Student: Here is the target, a lipocalin from Rhipicephalinae ticks, or possibly one domain of it: MRAGAVFLIFGLFADVYGASLEDLIEALNTTQTIWLYNQSYQDSPDAPNRTCVSWHLRNIDKSLYTFDNDYKDGREYYTDYNTNATLSETKNNAEMNVTYIREAQSPTSVLYKLNKWDSNDKCFVLTFSNGVSGNVNCELHVWQDKLNDDHTSCDKVYQDLCKEKGREVFSAHDCM

And here is the starting design, a 79-residue minibinder: NEAEVDRQLAQLRAELERLQARVAGGQASDEELAQVQEALKEVFQQLGQLDKSPEQRAEAAQLYEEAKQLRGEIDQQMQ

Predicted structure:
């Protein structure tokens, strides 16, 4: 029971937390800045050490989200203009496949699953595989006008799925 | 409402132009550059929380680009 119960509990959290394509479109369809508030993983040594990551809407429809990806690497600011994400739904779970194109690097794609959208807290939780079976990386995103509010429902989903805190990617002092 | 956002965008345009003028010519001290840097954060903050109509997006996007250019100019002068 203990080992089996732990596995079953983990499987239930992974199965329970999902959202529709309509939820994903609603989460992304804002002219507010969307901030990466928290992430559960460390960037690789060969990738930018990103902080103050934000998304800025260019265009969105039922299948495509185009945005500018702003971030800091050290003290320098960068913008990846016109970053494309294809939006889809697999087994009633919304997915977003983002292709990041950065100077002097090969393009990388991340397939995100939307696990939570809270339209009151204006926060959402994305997950993607970290290459280890049964493990995911989490990102918690918040619309700018809600940054200083509590995000209790998104925090709960984030903690249930990705127990580790990760690294600090947002602070009001540094990013605002 | 849309009229309030128009007024806020006009205020942000005017503020950004004032900040640009303080940095222009390369004569600002490090202290003044730091003051402009702090004021520029407020411009980014206000722009980022507005719910903009489609008609307002072009002006907001231009303000974002100009604010980012000024931020880069300040960073270069302080290095």
């Amino acid at each position: 029971m203990r080992a089996g119960a732990v596995f079953l509990i983990f499987g239930l959290f992974a199965d329970v937390y999902g959202a529709s394509l309509e939820d994903l479109i609603e989460a992304l369809n804002t002219t507010q800045t969307i901030w990466l508030y928290n992430q559960s993983y460390q960037d690789s040594p060969d990738a930018p050490n990103r902080t103050c990551v934000s998304w800025h809407l260019r265009n969105i429809d039922k299948s495509l989200y185009t945005f500018d990806n702003d971030y800091k690497d050290g003290r320098e600011y960068y913008t990846d203009y016109n970053t494309n994400a294809t939006l889809s739904e697999t087994k009633n779970n919304a997915e977003m496949n983002v292709t990041y194109i950065r100077e002097a690097q090969s393009p990388t794609s991340v397939l995100y699953k939307l696990n939570k959208w809270d339209s009151n807290d204006k926060c959402f939780v994305l997950t993607f595989s970290n290459g280890v079976s049964g493990n995911v990386n989490c990102e918690l995103h918040v619309w700018q006008d809600k940054l200083n509010d509590d995000h209790t429902s998104c925090d709960k989903v984030y903690q249930d799925l990705c127990k580790e805190k990760g690294r600090e990617v947002f602070s009001a002092h540094d990013c605002m | 409402n849309e009229a309030e956002v128009d007024r806020q965008l006009a205020q942000l345009r005017a503020e950004l132009e004032r900040l640009q003028a303080r940095v222009a010519g390369g004569q600002a001290s490090d202290e003044e550059l730091a003051q402009v840097q702090e004021a520029l954060k407020e411009v980014f903050q206000q722009l980022g929380q507005l719910d903009k109509s489609p008609e307002q997006r072009a002006e907001a996007a231009q303000l974002y680009e100009e604010a980012k250019q000024l931020r880069g100019e300040i960073d270069q002068q302080m290095q």

How does it sit?

Tutor: The structures are predictions, and every verdict on binding is computed from their interfaces rather than measured. The binder's second helix lies against target loops, with K41 and Q45 on the target's M176, Q49 beside its D145, and G48 hydrogen bonded backbone to backbone with its T33. The binder's loop from L50 to K52 meets the target's T31 and Q32, and binder R57 also rests on T31. The third helix then crosses the target's strands: binder Y64, E65, K68 and R71 meet target H56, Y81, D70 and Y77, respectively.

Student: What happens with L50E?

Tutor: It ranks higher and becomes the parent. The backbone of L50 hydrogen bonds to target T31, whereas glutamate only brushes T31 and Q32. Nearby, binder Q49 gains a hydrogen bond to target Q144, D51 switches from target Q32 to T30, and K52 gives up its packing against T31 and its bond to that residue's backbone. The benefit may come from the loop resettling, since glutamate itself adds little contact.

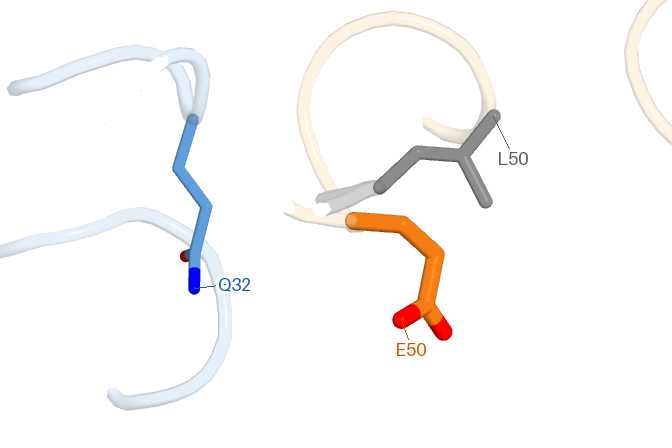
L50E beside target Q32, with the old side chain in gray, the new one in orange and target residues in blue. In every panel, a dashed line is a polar contact in that particular model; the text goes by what most predictions agree on, which may be fewer bonds.

Student: And K52Q on that parent?

Tutor: It ranks far lower. The parent's K52 hydrogen bonds through its backbone to target T31, and with glutamine the binder has no reliable placement. Glutamine has the same backbone, so that bond alone does not explain the drop.

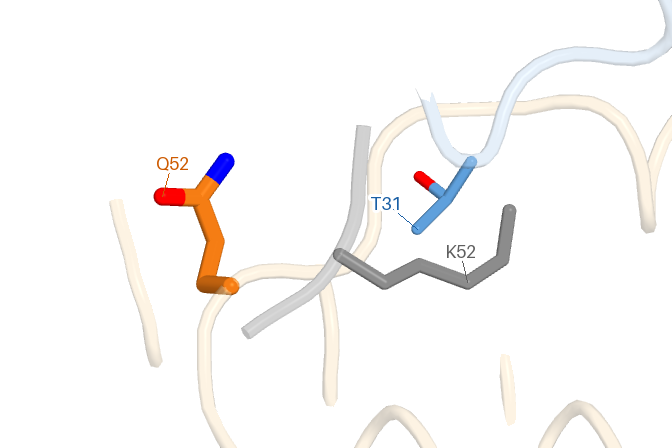
K52Q shown with target T31.

Student: What about Q49G?

Tutor: By the model, it is much less likely to bind, and its position is uncertain. Q49, on the second helix, hydrogen bonds to target Q144 and lies against D145. Glycine has no side chain to offer either one, and its flexibility may also loosen the helix.

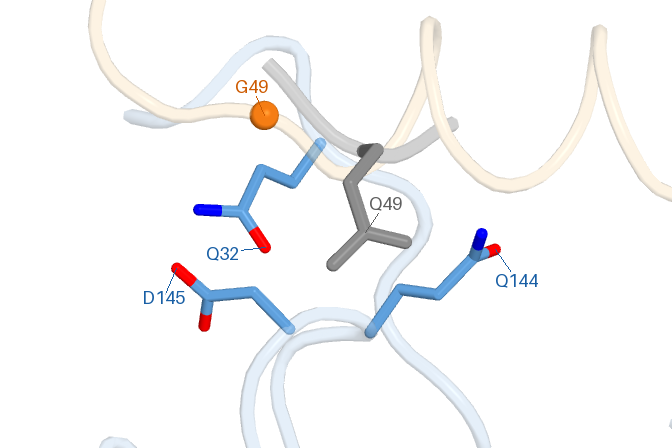
Q49G laid onto the parent's pose, with target Q32, Q144 and D145.

Student: How does R57K fare?

Tutor: Much lower in rank. The third-helix arginine rests against target T31, but the lysine variant finds no dependable fit. Both are positively charged, so I infer that the shape or bonding pattern of the side chain matters here.

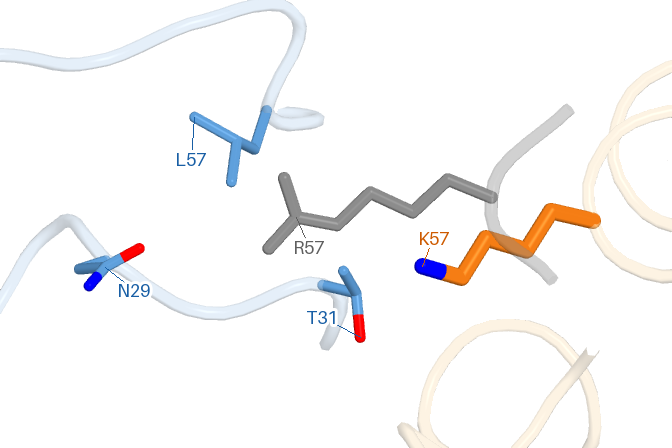
R57K among target N29, T31 and L57.

Student: What does D75K do?

Tutor: It ranks far below the parent, with no clear docking position. Binder D75, late in the third helix, only grazes the target's R75 and Y77. Putting a positive charge near that arginine could be unfavorable.

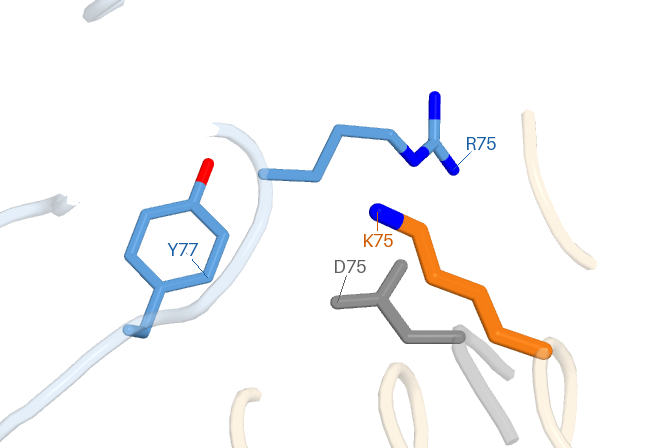
D75K overlaid on the parent's pose, near target R75 and Y77.

Student: And D75I?

Tutor: The model makes this much less likely to bind too, and cannot place it firmly. Isoleucine brings no charge toward target R75, so repulsion cannot be the whole story. Losing aspartate is what the two steps share.

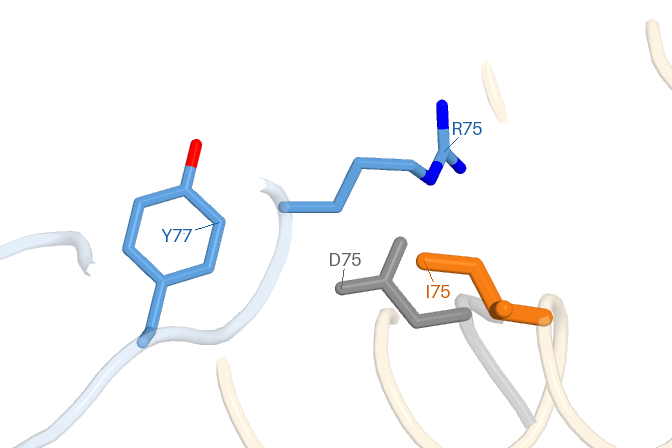
D75I on the parent's pose, with target R75 and Y77.

Student: What about D75G?

Tutor: Again it ranks far lower, with an unresolved placement. Glycine cannot crowd target R75 or Y77, which argues against bulk as the common cause. Aspartate may supply a longer-range attraction, but its faint contacts do not account for such large losses.

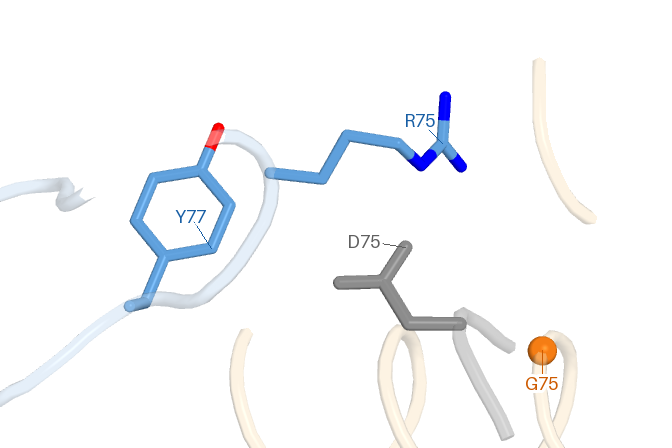
D75G superimposed on the parent's pose, beside target R75 and Y77.

Student: How does K52N come out?

Tutor: Much less likely to bind, by the model. The loop's hold on target T31 gives way to an uncertain arrangement. Like glutamine, asparagine is neutral and shorter than lysine, so charge or reach may be what is missing.

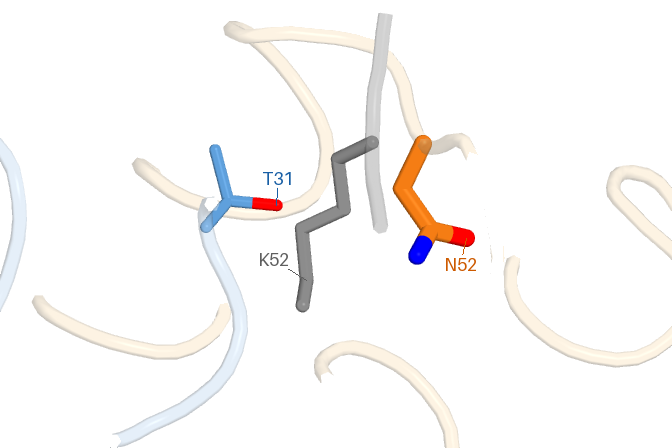
K52N placed on the parent's pose, next to target T31.

Student: And Q45E?

Tutor: That replacement ranks far lower and leaves the docking in doubt. Q45 lies against target M176, and its backbone hydrogen bonds to target Q144. Glutamate is about the same size, so its charge is the likelier problem, near a loop carrying the target's D145.

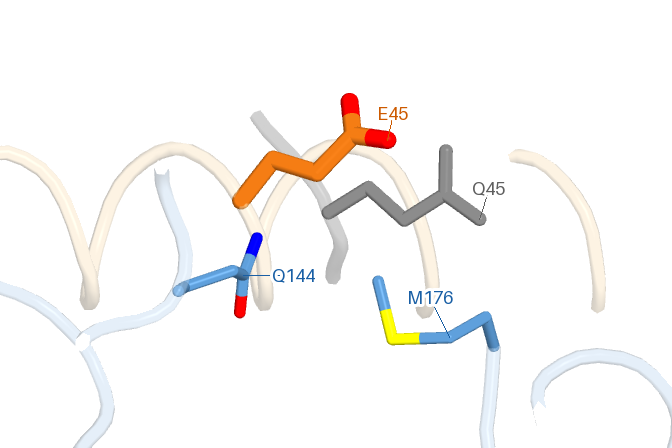
Q45E laid onto the parent's pose, with target Q144 and M176.

Student: What comes of K52E?

Tutor: Its rank falls steeply, and no trustworthy complex takes the place of the contact with target T31. It reverses the charge next to the binder's own E50 and D51. Perhaps lysine balances that acidic loop, which would also fit the neutral replacements.

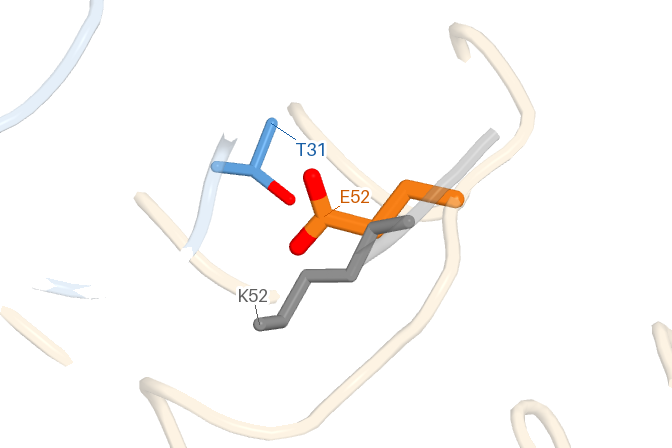
K52E overlaid on the parent's pose, beside target T31.

Student: What about Q45N?

Tutor: By the model, it is far less likely to bind, with no settled position. Asparagine keeps the amide but is one carbon shorter, and may not reach target M176 as well. Taken with Q45E, this suggests that both length and neutrality count.

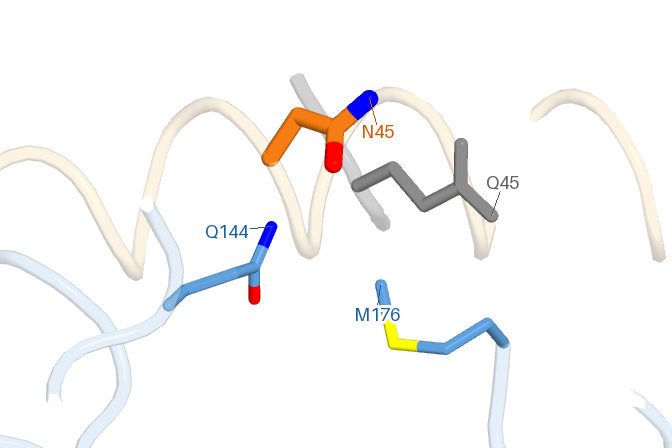
Q45N on the parent's pose, near target Q144 and M176.

Student: How does R57Q do?

Tutor: It ranks higher and joins L50E in the new parent. Glutamine rests against target T31, as arginine does. Binder K52 recovers its packing on T31 and its hydrogen bond to that backbone, while D51 lets go of target T30. Glutamine and arginine both end in flat hydrogen-bonding groups, unlike lysine, and the smaller glutamine may let the loop settle better.

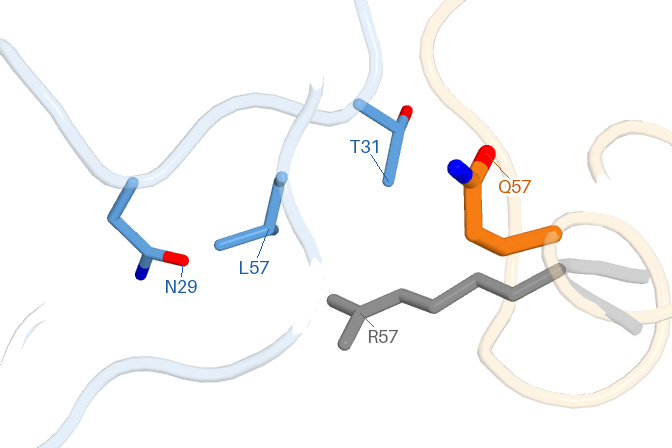
R57Q shown with target N29, T31 and L57.

Student: And D75L on this parent?

Tutor: It ranks much lower, and the binder's placement becomes unreliable. Aspartate here has only a glancing contact with target Y77. Leucine might seem a natural partner for an aromatic ring, yet it fares like the other replacements at 75, for reasons the contacts leave open.

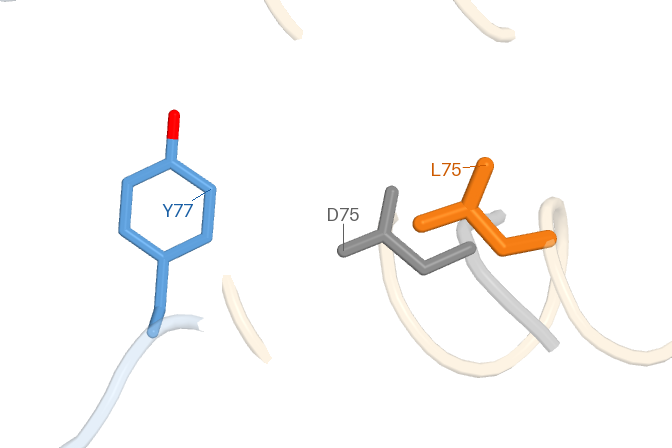
D75L superimposed on the parent's pose, beside target Y77.

Student: What does R71M do?

Tutor: The model finds it much less likely to bind and gives it no firm position. R71, on the third helix, lies against target Y77. Methionine keeps a long chain but lacks the flat, charged guanidinium group, which may be what suits the tyrosine ring.

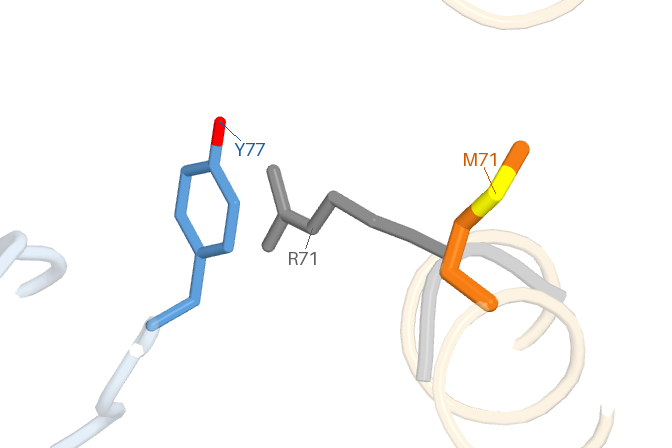
R71M laid onto the parent's pose, next to target Y77.

Student: What about Y64R?

Tutor: It is more likely to bind, by the model, and is carried forward. In the parent, this third-helix tyrosine rests on target H56 and hydrogen bonds to both H56 and D70. Arginine keeps the packing and trades those bonds for a salt bridge with D70. Pairing with that acidic residue, which binder K68 also engages, plausibly explains the gain.

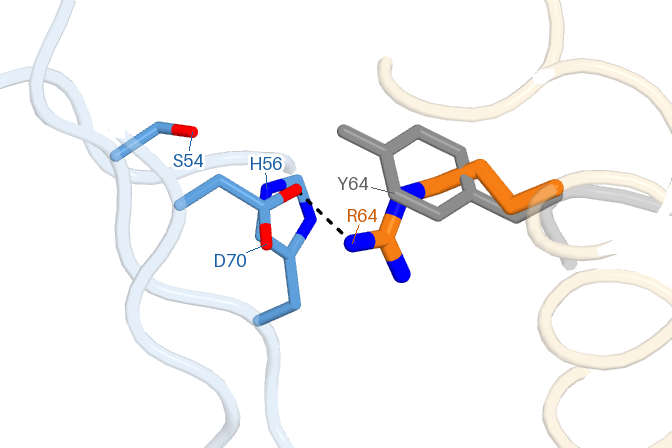
Y64R among target S54, H56 and D70.

Student: How does K52Q fare on this parent?

Tutor: It ranks far lower, as it does on the earlier one. Lysine now lies against target T31 as well as bonding to it through the backbone, while the glutamine variant has no dependable placement. The replacements at 57 and 64 do not appear to make this lysine dispensable.

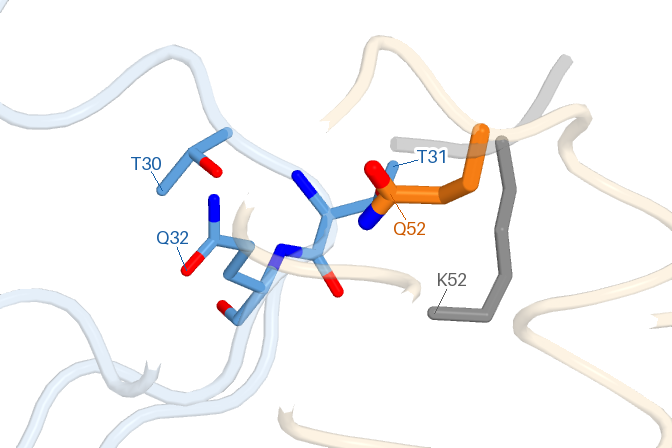
K52Q overlaid on the parent's pose, with target T30, T31 and Q32.

Student: Which design comes out best overall?

Tutor: L50E/R57Q/Y64R, which ranks far higher than the start and has a confidently predicted interface. In this complex, the backbone of E50 hydrogen bonds to target T31, and binder Q57 bonds to the backbone of target L57. Its sequence is: NEAEVDRQLAQLRAELERLQARVAGGQASDEELAQVQEALKEVFQQLGQEDKSPEQQAEAAQLREEAKQLRGEIDQQMQ

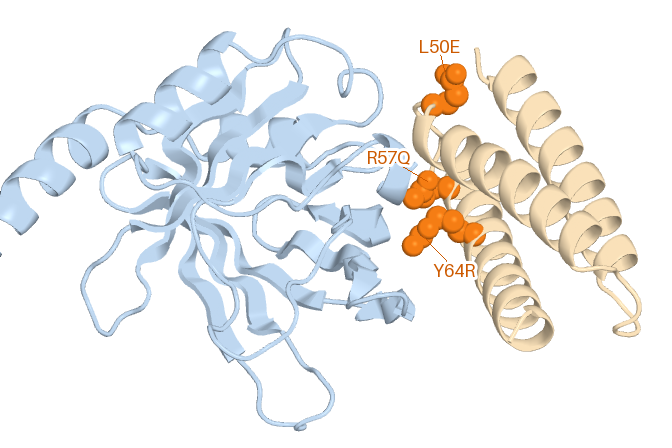
The whole final complex, with the target in pale blue, the binder in pale orange and the side chains of L50E/R57Q/Y64R as orange spheres.

Student: So what does this target want from a binder?

Tutor: On the second helix, the predictions favor glutamine at 45 against target M176 and at 49 beside target Q144 and D145. K41 and G48 contribute contacts too, though neither is varied. Around target T31, they favor glutamate over leucine at 50, lysine at 52 and a neutral glutamine at 57.

Across the target's strands, they favor positive side chains: binder R64 and K68 paired with target D70, and R71 against target Y77. Binder E65 hydrogen bonds to target Y81 despite sitting near the like-charged target D68. Aspartate is preferred at 75, even with so little contact.

The predictions argue against shortening or acidifying 45, glycine at 49, removing the positive charge at 52, lysine at 57, methionine at 71, and basic, hydrophobic or glycine replacements at 75. Even conservative swaps can cost the predicted fit, so chemical similarity alone is a poor guide here.